# Side-chain changes in a minibinder against Galectin-1

The target was Galectin-1 from *Coprinopsis cinerea*.

Target sequence: MLYHLFVNNQIKLQDDFKAEAVATIRSSVFNSKGGTTVFNFLSAGENILLHISIRPGENAIVFNSRTKGGAWGPEERVPYAGKFKGPNPSITVLDHGDRFQILFDNATAIYYTKRIKENAAAIAYSAENSLFSSPVTVDIHGLLPPLPPA

Starting binder sequence: SSVRERIKEYVREVIEVLSSEADKKESIEAAERFFSKMEVIENLPPEAEEYFRRAFFYALRAQGRGEFNERAKKAIKRELEKMLEALS

This is the structural model for those sequences.
């Protein structure tokens, strides 16, 4: 399922993003002078299941979760430098059931243990001066076939 | 094209590592280097792009589950071999 996600907007997913699903967010540009750029994976109740905040000014990419109207949990951080190398940045999120595997330019940056045990129903994109294009593409694939026998 | 031939060379290199007696860590690192260097290539024929995507997703699932074993490596290699054929 392919979506176009404009900055400061969200997309409602046709099917919930759940275990065995992979979401790939792709940009057609890399604005090296861009500021904080955020993607949120949201439940139907608007809980932030996975907050990805890319912060060039802090040299960090910050991960967190929050219930609607609630407080942020503890931050998890990785360095920003070196995560995006080409003119077509990508962010990939694989739902393993108990945790998200998050990749930048196809390299794993973090395994993020789920704090809110819900499926994502929407993905939001926020920035004042985005690192990425508007729209980005969001390509979601469901379950892979079982592995062939040994 | 020179791009297509470079892609085929990289695919063959990964297949070789996955076919060796490399341990789990070496195999994961080789797979990640390949997928990271390749980045999604907009010019792949649709069939080749599909096989690349399946190989990549099988690798991610196996890595995340701690199941990057011979069965997983065989599945990844099978998709990469189909990718080579589609690029030929």
């Amino acid at each position: 399922m392919l979506y176009h996600l404009f900055v400061n907007n969200q997309i409602k997913l046709q099917d919930d993003f759940k275990a065995e699903a992979v979401a790939t967010i792709r940009s057609s540009v890399f604005n090296s002078k861009g500021g904080t750029t955020v993607f949120n994976f949201l439940s139907a109740g608007e809980n932030i299941l996975l907050h990805i905040s890319i912060r060039p000014g802090e040299n960090a990419i910050v991960f967190n979760s929050r219930t609607k109207g609630g407080a942020w949990g503890p931050e998890e951080r990785v360095p920003y430098a070196g995560k995006f190398k080409g003119p077509n940045p990508s962010i990939t999120v694989l739902d393993h059931g108990d945790r998200f595997q998050i990749l930048f330019d196809n390299a794993t940056a973090i395994y993020y243990t789920k704090r809110i045990k819900e499926n994502a129903a929407a993905i939001a994109y926020s920035a004042e001066n985005s690192l990425f294009s508007s729209p980005v593409t969001v390509d979601i694939h469901g379950l892979l076939p079982p592995l062939p026998p040994a | 094209s020179s791009v297509r031939e470079r892609i085929k060379e990289y695919v063959r290199e990964v297949i070789e590592v996955l076919s060796s007696e490399a341990d789990k860590k070496e195999s994961i690192e080789a797979a990640e280097r390949f997928f990271s260097k390749m980045e999604v290539i907009e010019n792949l024929p649709p069939e080749a792009e599909e096989y690349f995507r399946r190989a990549f997703f099988y690798a991610l699932r196996a890595q995340g589950r701690g199941e990057f074993n011979e069965r997983a490596k065989k599945a990844i290699k099978r998709e990469l071999e189909k990718m080579l054929e589609a690029l030929s």

All structures and effects on binding described here were computed, and none was measured.

## F57→R

Computed binding went down with F57→R, relative to the starting design, which served as the first reference. Arginine kept the phenylalanine's contacts with target V22, H141 and L144 and added hydrogen bonds to the backbone of target G142 and L143. These apparently did not compensate for replacing an aromatic ring with a charged group on a largely nonpolar patch.

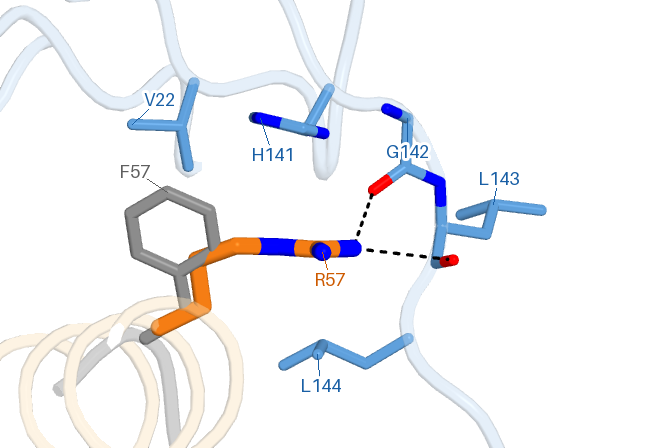
F57→R beside target V22, H141, G142, L143 and L144, with the old side chain gray, the new one orange and target residues blue. Throughout, dashed lines are the polar contacts of just the one model drawn; the description keeps to bonds found in a majority of the models.

## E42→Q

With E42→Q, computed binding rose sharply. The glutamate had only grazed target N88, and the glutamine lay just as lightly against target G86 and P87. Elsewhere, binder E32, S36 and M38 gained packing against target A107, N106 and K85, respectively, and binder E39 no longer sat near the like-charged target D105. The benefit may therefore have come from a better seating of this whole region. This variant became the reference.

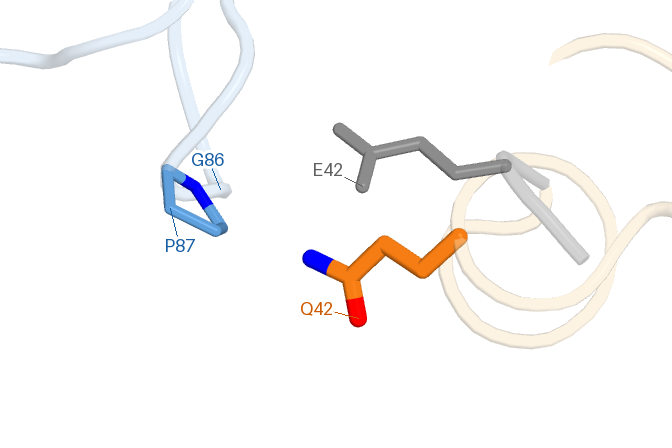
E42→Q near target G86 and P87, with the old binder laid onto the new pose.

## E32→S/Q42→M/Q63→N

Computed binding fell steeply for E32→S/Q42→M/Q63→N. In the reference, binder E32 had hydrogen-bonded to target T108, and binder Q63 to target Q101. The shorter serine and asparagine may not have reached these partners, but the variant could not be placed reliably on the target, so its contacts offered no explanation.

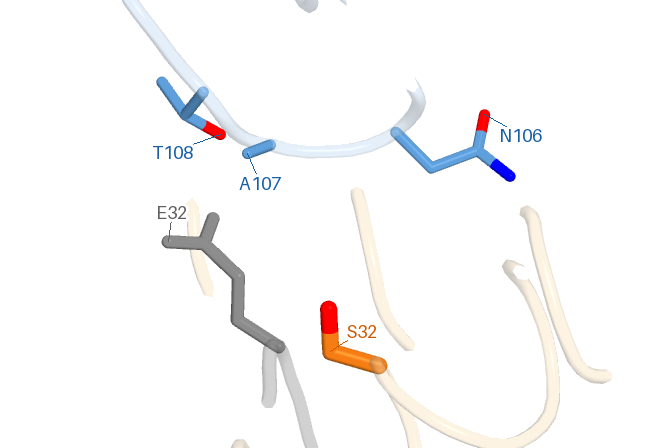
E32→S with target N106, A107 and T108.

## F57→R again

Made this time in the reference carrying Q42, F57→R lowered computed binding greatly. Arginine again lay against target V22, H141 and L144, now without the backbone hydrogen bonds, while binder E32 and S36 lost packing on target A107 and N106. Touching the same residues did not seem to reproduce the fit of the ring.

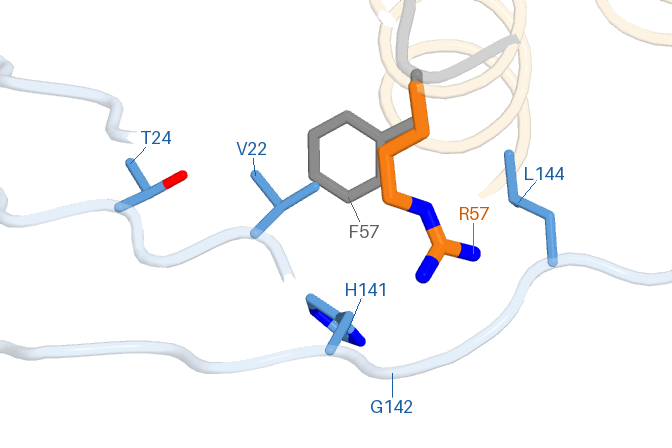
F57→R among target V22, T24, H141, G142 and L144.

## M38→R

M38→R left computed binding essentially unchanged and was not carried forward. Methionine had rested on target K85 and D105, whereas arginine kept only the K85 contact. Its long aliphatic stem probably stood in adequately for methionine, and its charge formed no salt bridge with the target aspartate.

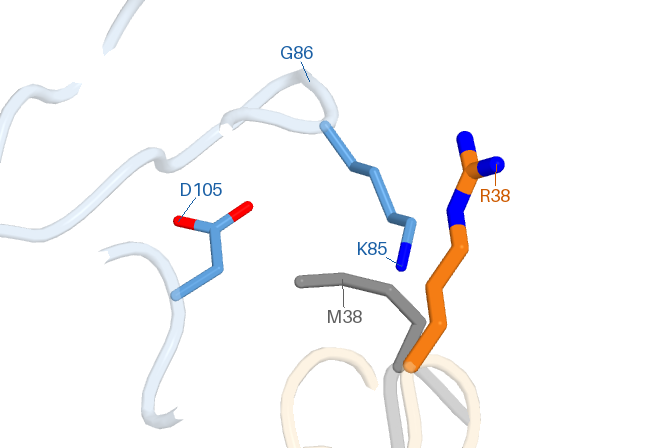
M38→R next to target K85, G86 and D105.

## F57→I

A large drop in computed binding followed F57→I. Isoleucine retained packing on target V22 and L144 but lost target H141, and binder E32 and S36 also gave up contacts. Hydrophobicity alone thus appeared insufficient, perhaps because a short, branched side chain could not cover the surface spanned by a flat ring.

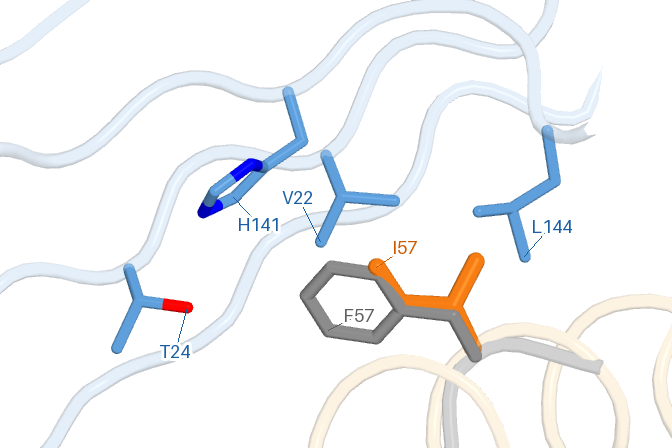
F57→I with target V22, T24, H141 and L144.

## R53→D

Computed binding stayed about level with R53→D, and the reference was retained. Arginine had packed against target H141 and hydrogen-bonded to it, while aspartate made only marginal contact with target R26. Since even a charge reversal was tolerated, the arginine's interactions probably contributed little overall.

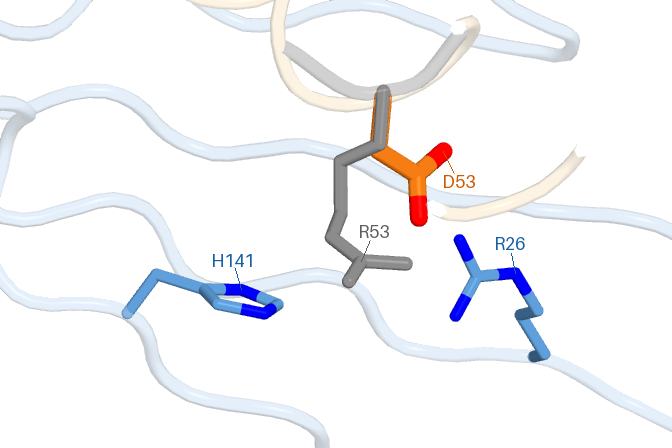
R53→D near target R26 and H141.

## R71→M/K74→L/A75→E

R71→M/K74→L/A75→E brought computed binding far down. Binder R71 had donated hydrogen bonds to the backbone of L147 and P148 in the target's C-terminal tail, which a methionine side chain cannot do. Binder L74 made no lasting contact, and packing at position 75 shifted from target P148 to L147. A looser hold on the tail was a plausible cause, although the three changes were not separated.

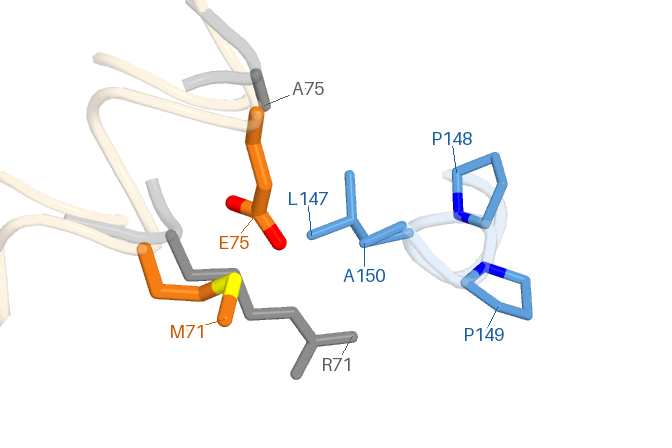
R71→M and A75→E along target L147, P148, P149 and A150.

## E32→L/R53→G/K74→R

Computed binding declined with E32→L/R53→G/K74→R. Leucine lost the glutamate's contacts with target A107 and T108, and glycine lost the arginine's with target H141. New packing of binder R74 on target A150 apparently did not offset this. Glycine may also have destabilized its helix.

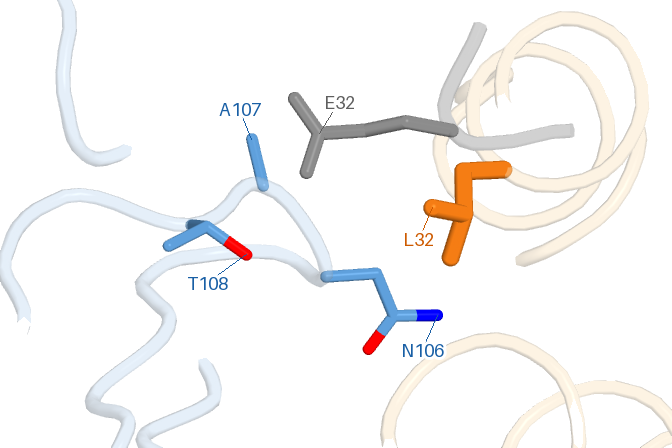
E32→L beside target N106, A107 and T108.

## Y58→G

The single change Y58→G reduced computed binding severely. Tyrosine had lain against target P145 and L147, whereas glycine scarcely reached L147, and binder R71 lost its hydrogen bond to that residue's backbone. Aromatic rings pack well against proline and leucine, so the tyrosine probably provided a platform for the target's tail.

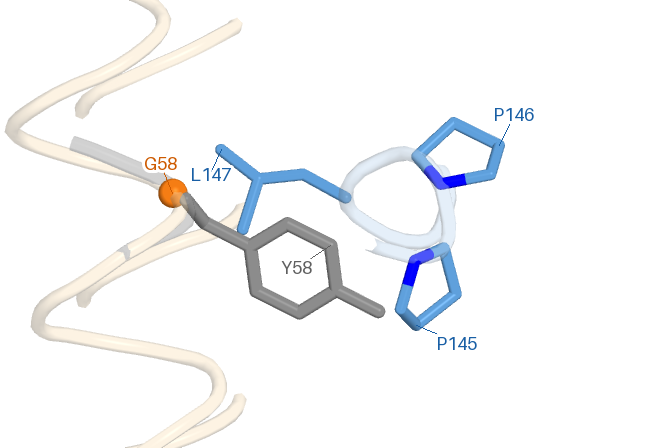
Y58→G with target P145, P146 and L147.

## I41→E/F57→S/K74→P

For I41→E/F57→S/K74→P, computed binding went down by a wide margin. Binder E41 formed a salt bridge with target R26 and a hydrogen bond with target N106, but serine kept only target L144 of the phenylalanine's three partners. Proline had no stable target contact and may have distorted its helix. Any of the three changes could have contributed.

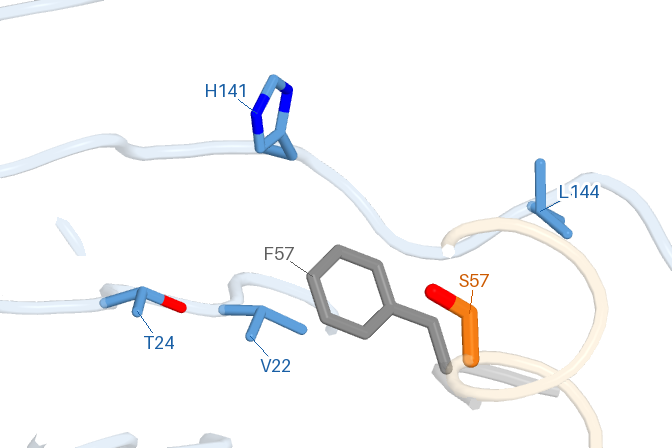
F57→S near target V22, T24, H141 and L144.

## S36→T/Q42→R/R61→H

Computed binding dropped heavily with S36→T/Q42→R/R61→H. Binder R61 had formed a salt bridge with target E20, packed against target L144 and hydrogen-bonded to the backbone of target P145. Histidine, shorter and mostly uncharged, did none of this. Binder T36 made only faint contacts, while binder R42 gained a hydrogen bond to target N88. The loss of R61 was a likely contributor but was not tested alone.

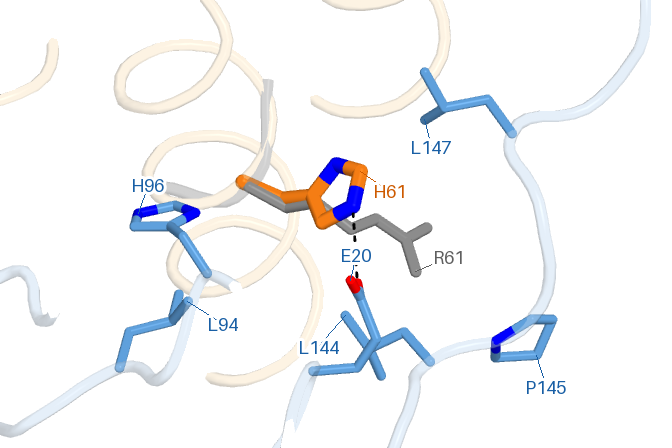
R61→H among target E20, L94, H96, L144, P145 and L147.

## F57→L/R65→L/R71→M

F57→L/R65→L/R71→M sent computed binding sharply down. Binder L57 reached target V22 and H141 but no longer packed on L144. Binder position 65 lost its salt bridge to target E20, and position 71 kept its packing on target L147 but lost its hydrogen bonds to the tail. Each change removed an interaction, so the cost may have been shared.

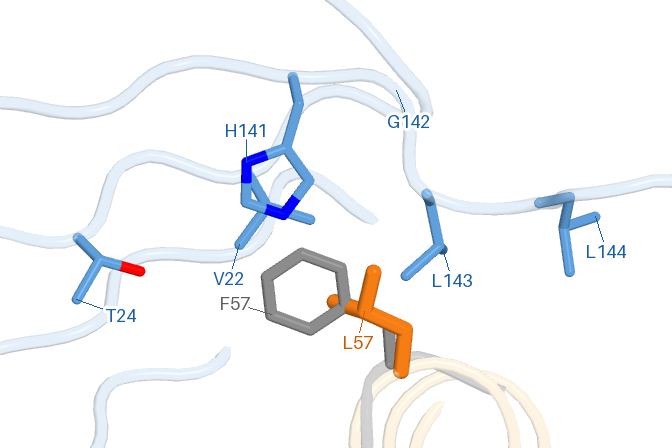
F57→L with target V22, T24, H141, G142, L143 and L144.

## F56→L

With F56→L, computed binding fell a long way. Phenylalanine had packed against target L103 and N106, while leucine merely brushed N106. Nearby, binder E32 and S36 lost packing, and binder E39 again approached the negatively charged target D105. The ring may have both filled space and helped to position this side of the binder.

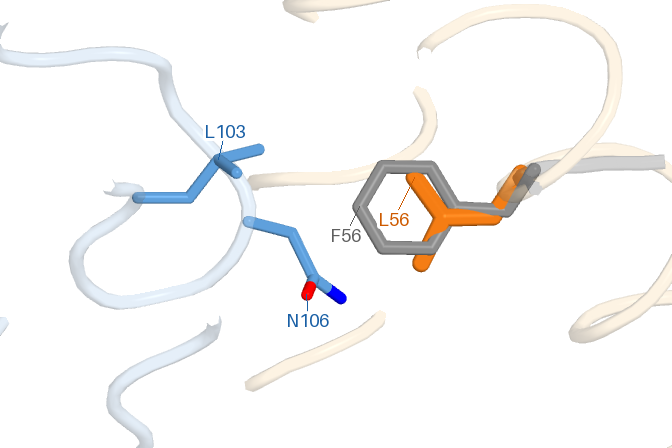
F56→L beside target L103 and N106.

## F56→V

Computed binding decreased greatly with F56→V. No dependable arrangement of the complex emerged, so the new contacts could not be read. Valine is smaller than leucine and less suited to a helix, and presumably it too failed to replace the ring against target L103 and N106.

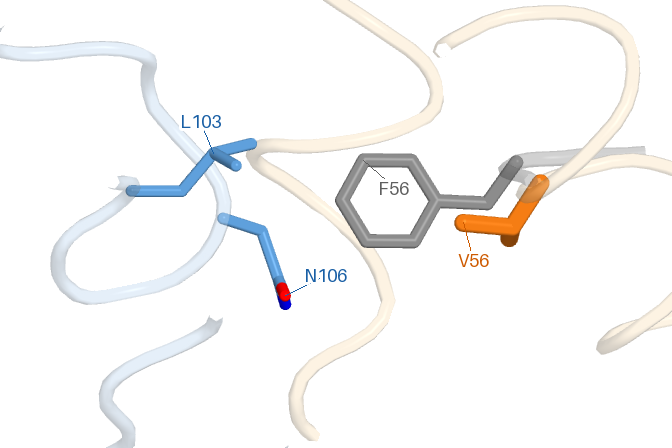
F56→V with target L103 and N106.

## F56→Y/F57→M/R78→L

F56→Y/F57→M/R78→L produced a steep fall in computed binding. Tyrosine exchanged the packing on target L103 and N106 for a hydrogen bond to N106, and methionine held target V22 and L144 but lost H141. Binder L78 gained packing on target P148, which seemingly could not make up for altering both phenylalanines.

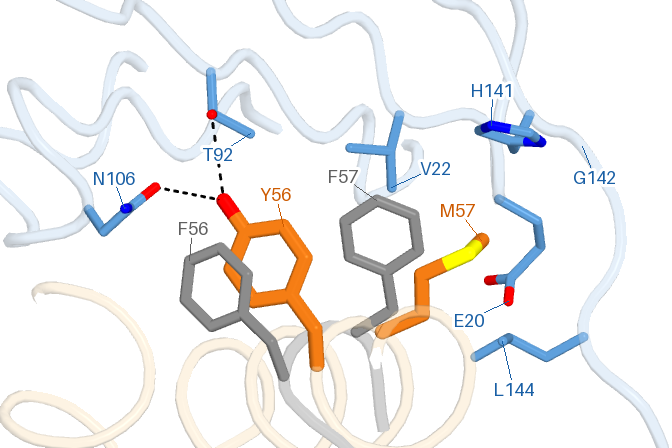
F56→Y and F57→M among target residues including V22, N106, H141 and L144.

## Q42→T

Computed binding went far down with Q42→T. Threonine lost the glutamine's light contact with target G86 and P87. Binder S36 and M38 also lost packing on target N106 and K85, and binder E39 returned to the vicinity of target D105. This undid much of the rearrangement seen with E42→Q, suggesting that glutamine's length or amide group mattered beyond its lack of charge.

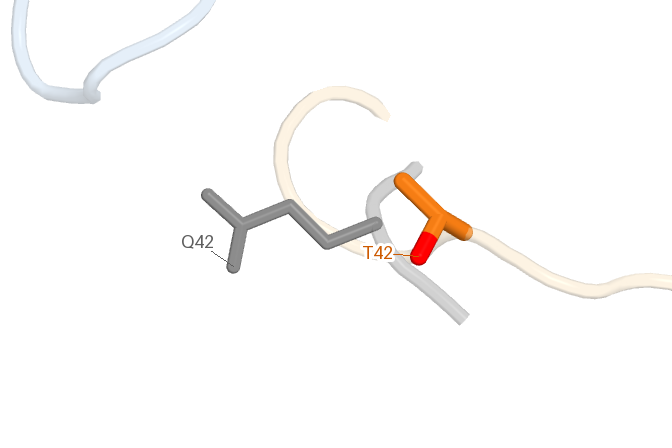
Q42→T, with the old binder laid onto the new pose and no target residue near enough to be drawn.

## F35→M/F52→H/L60→M

The variant F35→M/F52→H/L60→M showed a large decrease in computed binding. Binder M60 added target V22, T92 and Q101 to the leucine's partners, L94 and L103. However, the backbone hydrogen bond from binder position 35 to target N106 disappeared, binder H52 had no consistent contact, and binder E32 lost its hold on target A107 and T108. Wider packing at one site apparently did not outweigh the losses elsewhere.

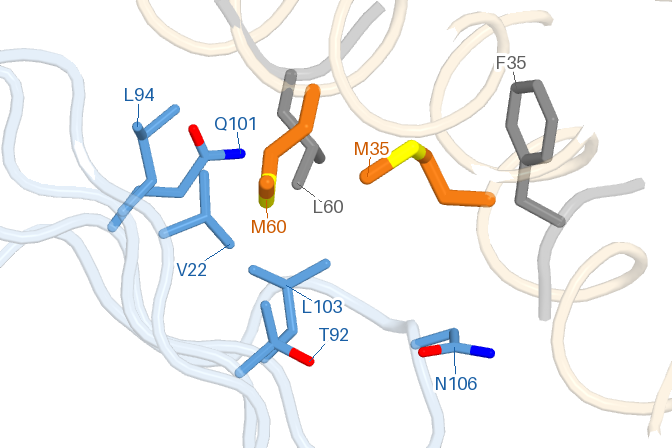
L60→M and F35→M with target V22, T92, L94, Q101, L103 and N106.

## S36→T/L60→I/Q63→E

Computed binding went up with S36→T/L60→I/Q63→E. Threonine preserved packing on target N106 and A107. Isoleucine stayed against target L94 and L103, and its backbone gained a hydrogen bond to target Q101. Glutamate bonded to target T108 in place of the glutamine's partner Q101, while binder E32 lost its own bonds to T108. Binder Q42, Y58 and R71 also gained packing on target P87, L144 and A150, respectively. Side chains of similar size may have refined the fit, though none could be credited individually. All three changes were kept.

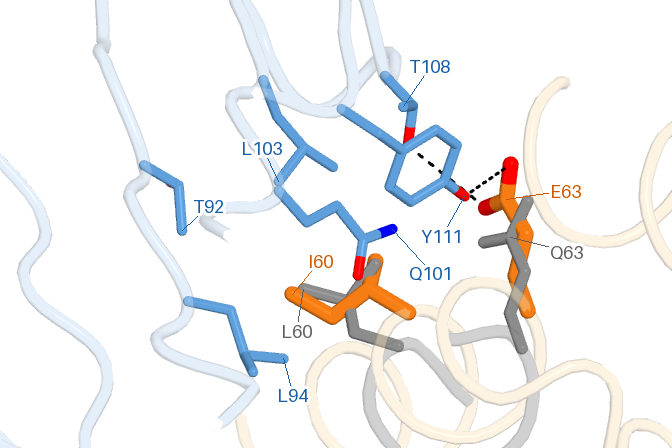
L60→I and Q63→E with target T92, L94, Q101, L103, T108 and Y111.

## The final design and what the predictions favored

The best design carried S36→T/E42→Q/L60→I/Q63→E, and its computed binding was far above that of the start, with a confidently predicted interface.

Final binder sequence: SSVRERIKEYVREVIEVLSSEADKKESIEAAERFFTKMEVIQNLPPEAEEYFRRAFFYAIRAEGRGEFNERAKKAIKRELEKMLEALS

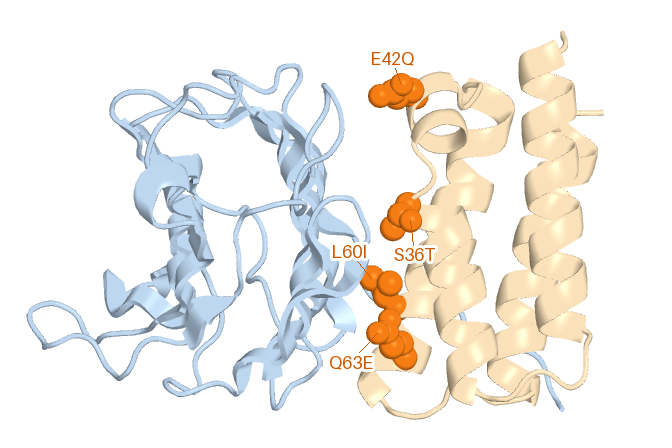
The final complex, with the target pale blue, the binder pale orange and side chains that differ from the start shown as orange spheres.

The predictions favored an aromatic core on the binder's fourth helix: F56 against target L103 and N106, F57 across target V22, H141 and L144, and Y58 against the target's tail. Every replacement tried singly at these positions lowered computed binding. Beside them, a branched aliphatic residue at binder position 60 suited target L94 and L103.

Around this core, the favored designs kept binder R61 and R65 paired with target E20, and binder R71 bonded to the tail's backbone, although these arginines were only replaced alongside other changes. Glutamine was preferred at binder position 42, near target G86 and P87, over both glutamate and threonine. Binder T36, I60 and E63 were favored as a set, while positions 38 and 53 each tolerated a change in charge. The predictions argued against shrinking the aromatic residues, putting arginine at binder position 57, or giving up established contacts for an extra hydrogen bond or salt bridge elsewhere.